# Minibinder substitutions against an Hpt domain-containing protein

The target was an Hpt domain-containing protein from Alphaproteobacteria.

Target sequence: MTTQNSARSDLPPALQKAIEETRLRFIETVCGRLPEVEALHIEILRNPADVEAQKKLSFIVHRLSGIAATVGYPELGATAAEIEGILAQFDQSADVKDILTGQVETLLDHMEDAIIDAS

Starting binder: SLFIRGEAADKIKARIAKKFAKRIKAAGGGEAAEKEIELHNKRVSILMGRVAIKYNEALIKEIKRNQ

Modelled complex:
Amino acid sequence: MTTQNSARSDLPPALQKAIEETRLRFIETVCGRLPEVEALHIEILRNPADVEAQKKLSFIVHRLSGIAATVGYPELGATAAEIEGILAQFDQSADVKDILTGQVETLLDHMEDAIIDAS
Amino acid sequence: SLFIRGEAADKIKARIAKKFAKRIKAAGGGEAAEKEIELHNKRVSILMGRVAIKYNEALIKEIKRNQ
């Protein structure tokens, strides 16, 4: 009779524990990456030709997108994936910079909310 | 490696303030607005504390790596 409302509570205890441990490590990663995401975004806007800043940000959002949905933050993961896509085809036009800024602000909101949720 | 002290820290605070202003406007006035102020202060405390801890851990690692 089990419904989808209880999917997490229906899991074996060992798996629930593993997911929760992964979530806690994910939140620690988010805490460490939050100021770095902010700083890299500032650098990209200041110097759009800074390929190293683009690569560093792309690495961070790639890693976030790979884990976030599994541990309960699917919007964070989706936004991270969108940013990765923007950076893969990044040109220096004002339109692309505005789109990137909107998505990075959204990502930072999700990251902050995740930290608060876990605290 | 300047993300907390400088421009990055200022940007984090500005985004928190913008989010707070949006929540206050949505709450209207009175008791609801006072509750949002309380929640904002709590959010700032939690967020800056946890982020500062990770920043300090990273700084200590960097100092040890250069020894």

All structures and binding outcomes here were computed, and none was measured.

1. From what the model said, R15→H likely diminished binding greatly. The binder's R15, on helix 1, had formed salt bridges with target E38 and E112 and lain against L108. The variant could not be placed reliably, presumably because a short, mostly neutral histidine could not span those carboxylates. The starting binder remained the working design.

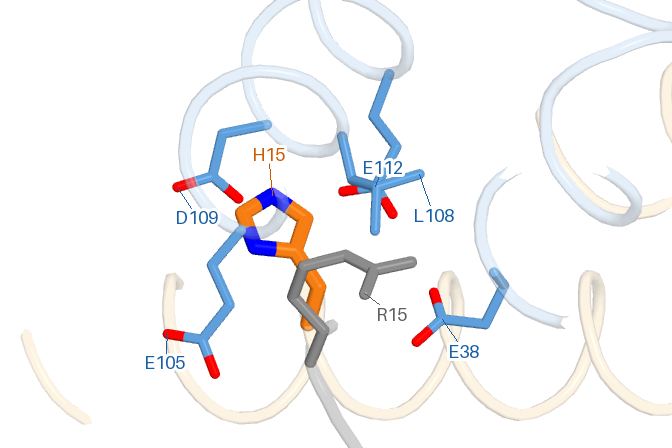
R15→H overlaid on the earlier pose, with the old side chain gray, the new one orange and target residues, including E38, L108 and E112, blue. Only one of the repeated predictions is pictured each time, with dashes for its possible hydrogen bonds; the description keeps to bonds found in a majority of the models.

2. Predicted affinity for the I4→V + L47→E variant went down sharply. Binder I4 had touched target P35, while L47, on helix 2, had rested against target E112 and I115. No dependable complex emerged. A carboxylate beside an acid and a hydrophobic side chain seemed the likelier problem, although neither substitution was tested alone.

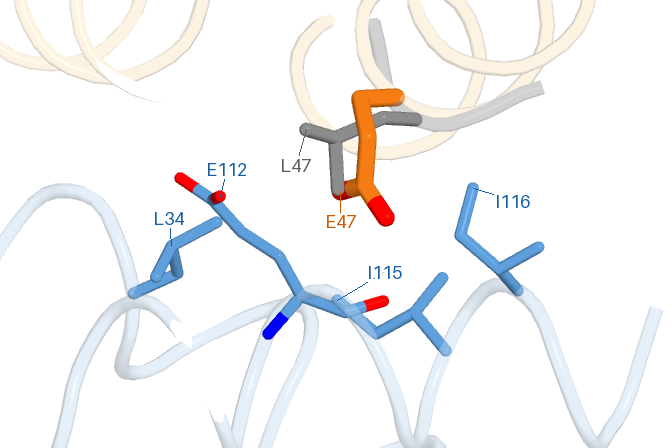
L47→E overlaid on the earlier pose near target L34, E112, I115 and I116.

3. I12→L + I16→L was expected to improve binding, and it became the working design. Binder residue 12 switched from target P35 to E112, while residue 16 still only grazed E112. Binder L47 gained target I116, though E7 lost its contacts with target I42 and R46. Leucine favors helices more than isoleucine does, which may have helped; the contacts offered no clear explanation.

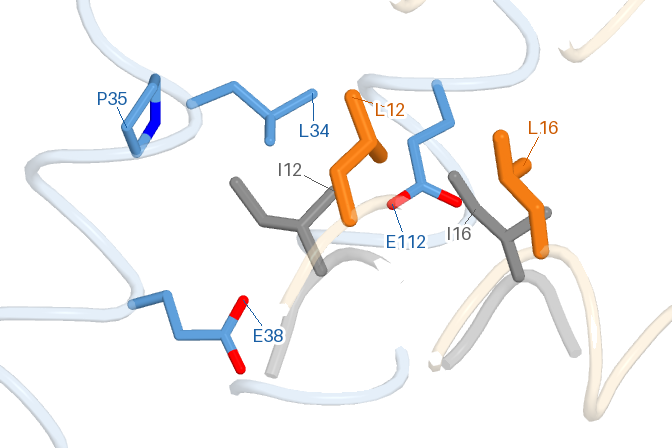
I12→L + I16→L with target L34, P35, E38 and E112.

4. The bottom line on R15→E + R50→W was much poorer predicted binding. Binder R15 had been pairing with target E105, D109 and E112. Binder R50 had paired with target E28, lain across C31 and I115, and hydrogen-bonded to S119. With no trustworthy pose to inspect, charge repulsion at 15 and misplaced bulk at 50 were both plausible causes.

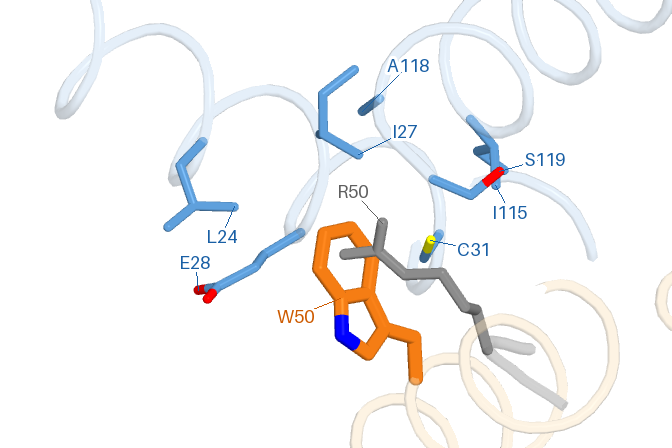
R50→W with target E28, C31, I115 and S119.

5. According to the model, F3→E + K54→L likely diminished binding. Binder position 3 made no lasting contact in either form. At 54, leucine gave up lysine's salt bridge to target E28 and only brushed C31 and G32. That looser packing may have contributed, but salt bridges elsewhere also rearranged.

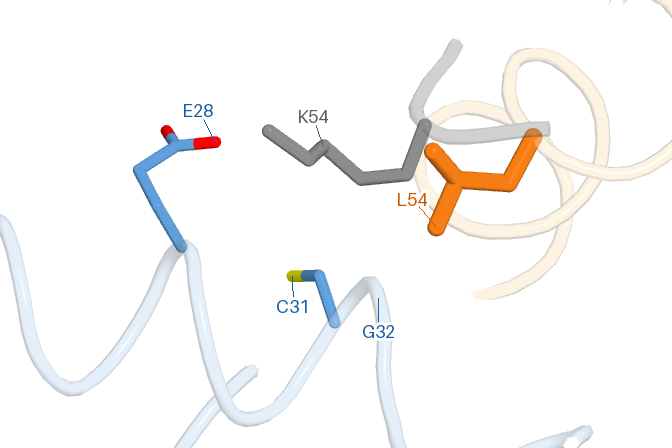
K54→L with target E28, C31 and G32.

6. Predicted affinity for L16→F + L47→A + R50→I fell steeply, and no convincing binding mode was found. Binder L16 had been peripheral, but L47 had covered target E112, I115 and I116. Alanine probably left that patch poorly filled, while isoleucine could not reproduce the polar contacts of binder R50. The individual costs could not be separated.

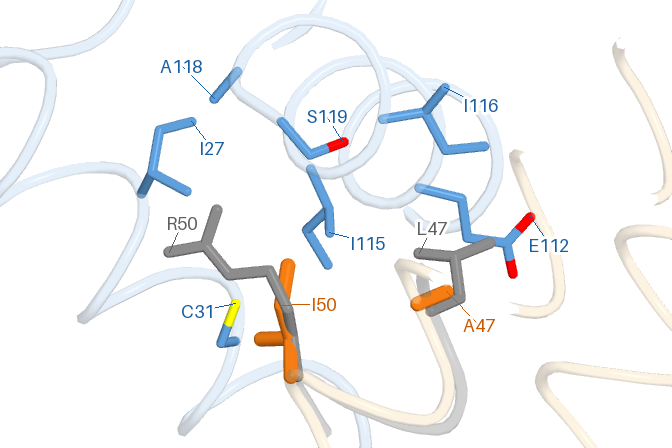
L47→A + R50→I with target C31, E112, I115, I116 and S119.

7. R50→T was expected to weaken binding. Threonine still touched target C31 but lost E28, I115 and S119, and binder K54 also let go of E28. In this pose, the position apparently benefited from arginine's reach and charge.

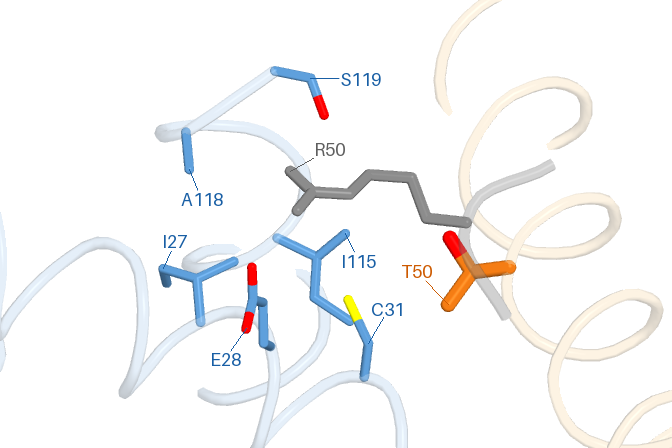
R50→T with target E28, C31, I115 and S119.

8. For R50→N, the computed verdict was poorer binding. Asparagine preserved the packing against target C31 and I115 but lacked the E28 salt bridge and the S119 hydrogen bond. Since no other contacts changed, those polar interactions looked like arginine's advantage here.

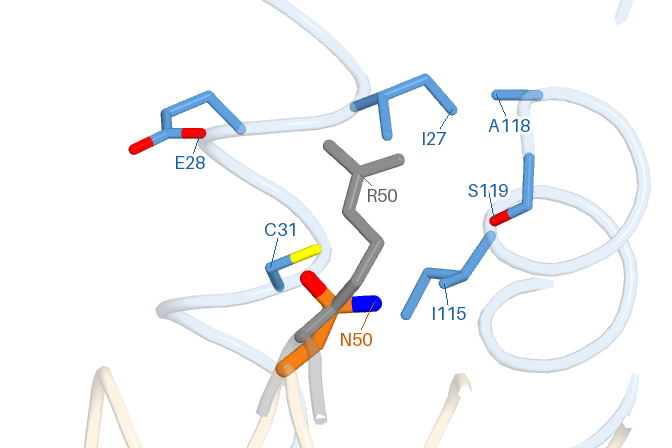
R50→N with target E28, C31, I115 and S119.

9. From what the model said, L12→M + K54→H likely had little effect on binding, and the pair was not kept. Methionine held leucine's contact with target E112. Histidine stayed against target C31 and G32 without bridging to E28. That bridge may have been dispensable, or offset by binder E7 regaining target I42 and R46.

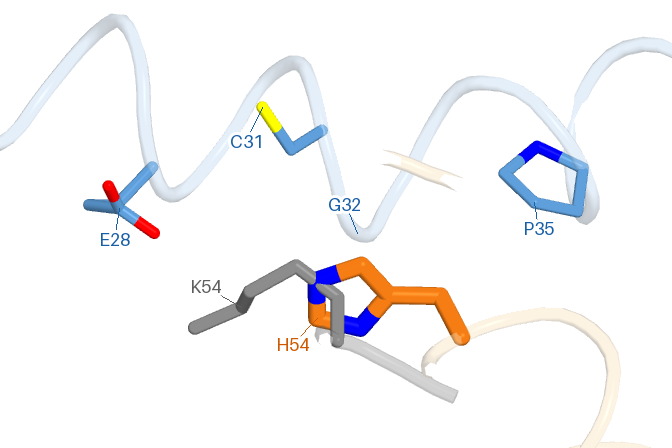
K54→H with target E28, C31, G32 and P35.

10. Predicted affinity for the R43→I variant went up substantially, making it the working design. On helix 2, arginine had paired with target D113 and touched I116; isoleucine sat against both I115 and I116. The pose shifted, bringing binder I4 and E7 onto target I42 and restoring E7's salt bridge to target R46. Matching a hydrophobic patch, together with the repositioning, seemed to be worth more than the lost contacts.

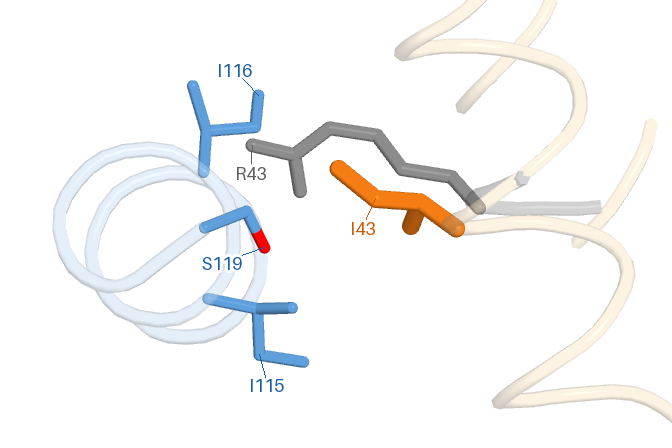
R43→I near target I115, I116 and S119, with the old binder overlaid on the new pose.

11. A8→H + R23→L + K54→R was expected to weaken binding severely. Binder A8 had fitted against target E38 and A39. Histidine instead took up target A39, I42 and E43, all of which binder I4 lost, and binder R5 came near the like-charged target R46. Binder residue 23 still skimmed target I116, and residue 54 kept the salt bridge to target E36 that it made in the shifted pose. Crowding at 8 was therefore the leading suspect, though unproven.

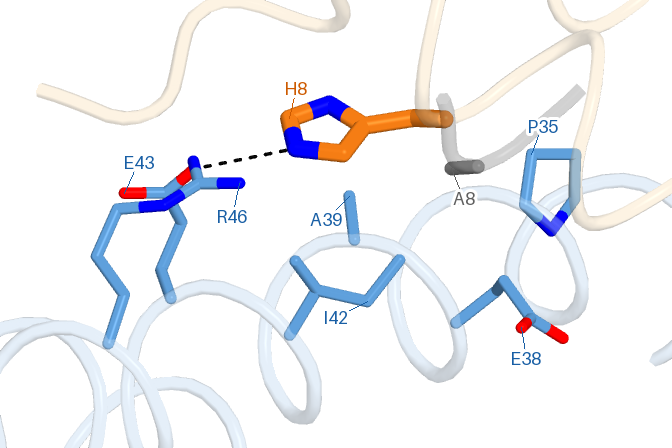
A8→H with target E38, A39, I42 and E43.

12. The upshot of F3→E + A8→T was far poorer predicted binding, with no credible placement on the target. Binder F3 had lacked a steady partner, whereas A8 had sat directly against target E38 and A39. A branched threonine may have been too bulky there, but glutamate at 3 had also accompanied the decline in step 5 and could have shared the blame.

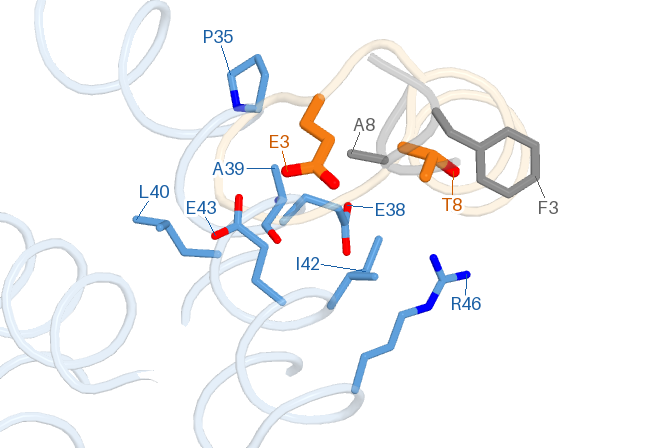
F3→E + A8→T overlaid on the earlier pose near target E38, A39 and I42.

13. The model indicated that L12→E + R23→M likely diminished binding greatly. Since the shift, binder L12 had rested on target L34 and P35, while R23 had hardly reached target I116. The variant's pose was uncertain, but burying a carboxylate on a nonpolar patch near target E38 would probably have been costly.

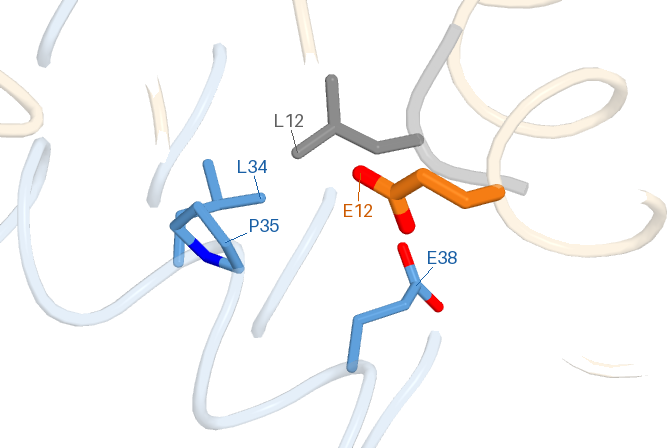
L12→E overlaid on the earlier pose near target L34, P35 and E38.

14. Predicted affinity for R5→Y + R50→N + K54→L went up, and all three substitutions entered the working design. Tyrosine gave the previously unengaged binder position 5 a contact with target A39. At 50, arginine's contacts with target E28, C31 and G32 gave way to a hydrogen bond to the C31 backbone. At 54, leucine traded the salt bridge to target E36 for packing across P35 and E36. The last two substitutions had appeared in variants predicted to be weaker in steps 8 and 5. The shifted pose may have changed their value, or tyrosine may have outweighed their cost.

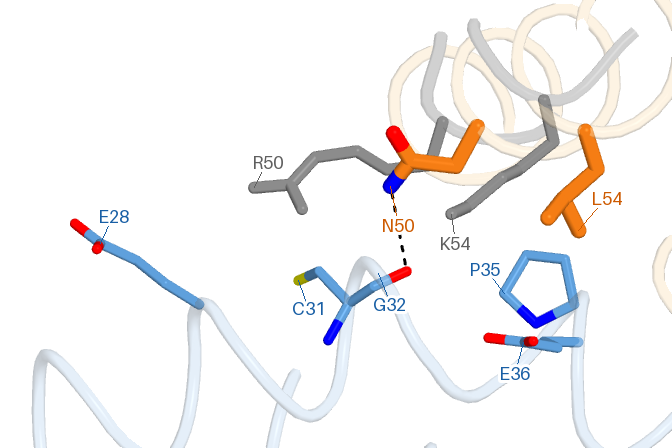
R50→N + K54→L with target E28, C31, G32, P35 and E36.

15. R23→I was expected to leave binding about as it was, and it was not carried forward. Both side chains leaned on target I116, and binder L39 picked up target S119. Arginine's charge seemed to add little at this position.

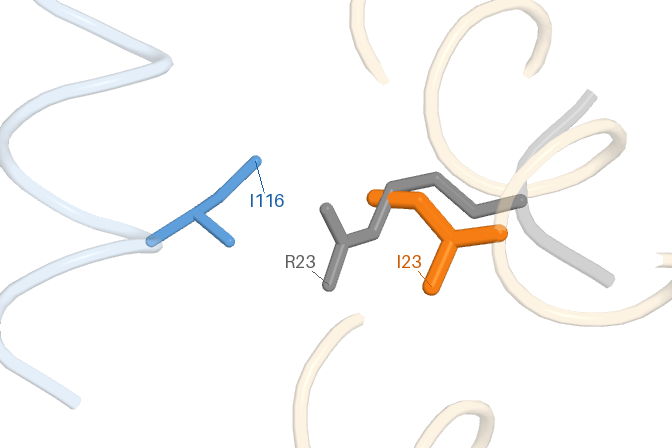
R23→I with target I116.

16. The bottom line on L12→K + V51→W was much poorer modelled binding. Lysine kept target L34 but lost P35, and tryptophan scarcely met the same proline, against which valine had nestled. Binder L47 came away from it too. Charge at 12, bulk at 51, or both had probably disrupted the nonpolar cluster around target P35.

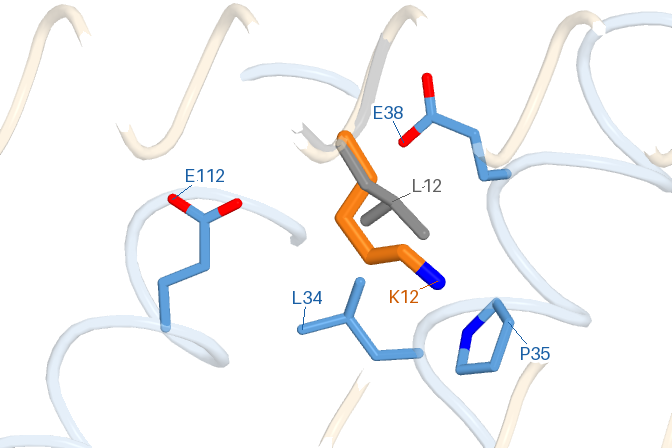
L12→K with target L34, P35, E38 and E112.

17. Predicted affinity for the A8→H + K11→W variant dropped sharply. Both positions kept their partners and added more: histidine reached target P35 and hydrogen-bonded to E38, while tryptophan extended from E38 to L108. However, binder I4 lost target I42 and E43, and binder Y5 lost target A39. As in step 11, added bulk appeared to pry the start of helix 1 away.

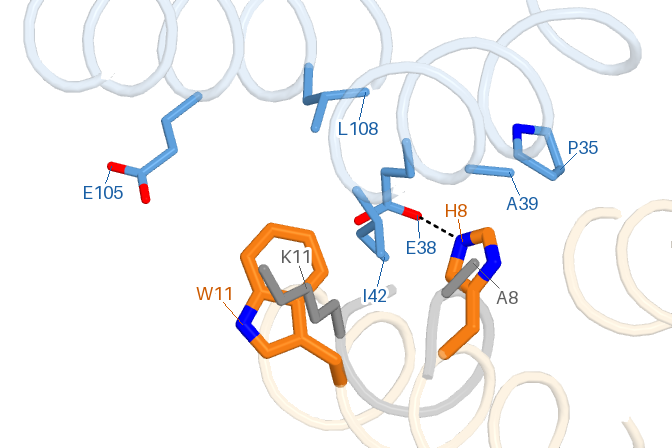
A8→H + K11→W with target P35, E38, A39, I42 and L108.

The best design overall came from step 14. It carried R5→Y + I12→L + I16→L + R43→I + R50→N + K54→L and was predicted to bind far better than the starting binder, with a confidently modelled interface.

Final binder: SLFIYGEAADKLKARLAKKFAKRIKAAGGGEAAEKEIELHNKIVSILMGNVAILYNEALIKEIKRNQ

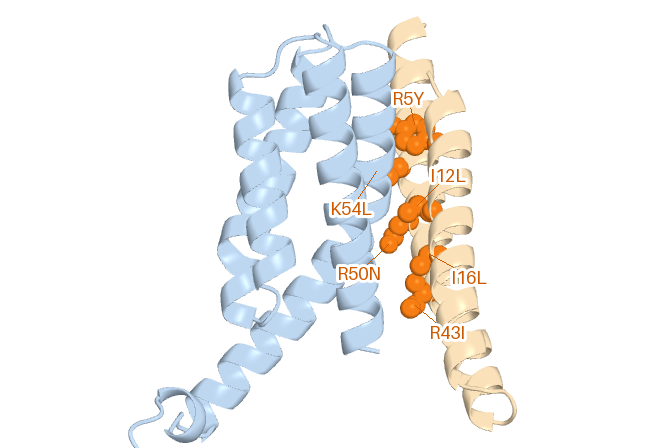
The final complex, with the target pale blue, the binder pale orange and side chains that differ from the start as orange spheres.

Against this target, the predictions favored aliphatic side chains over two nonpolar patches. Binder L12, L47, V51 and L54 surrounded target P35, and binder I43, the only gain traced to a single substitution, covered target I115 and I116. They also favored long, positive side chains facing the target's acidic stretch: binder R15 paired with target E38 and E112, and binder K19, never varied, with target D109, E112 and D113. A small alanine at binder position 8 seemed to let I4, Y5 and E7 settle along the target helix from A39 to R46.

The preference at binder position 50 depended on context, with arginine favored before the shift and asparagine accepted afterward in combination, while position 23 tolerated either arginine or isoleucine. The predictions argued against replacing binder R15 and, on evidence from combined substitutions only, against charge at 12, a small or acidic residue at 47, and extra bulk at 8 or 51.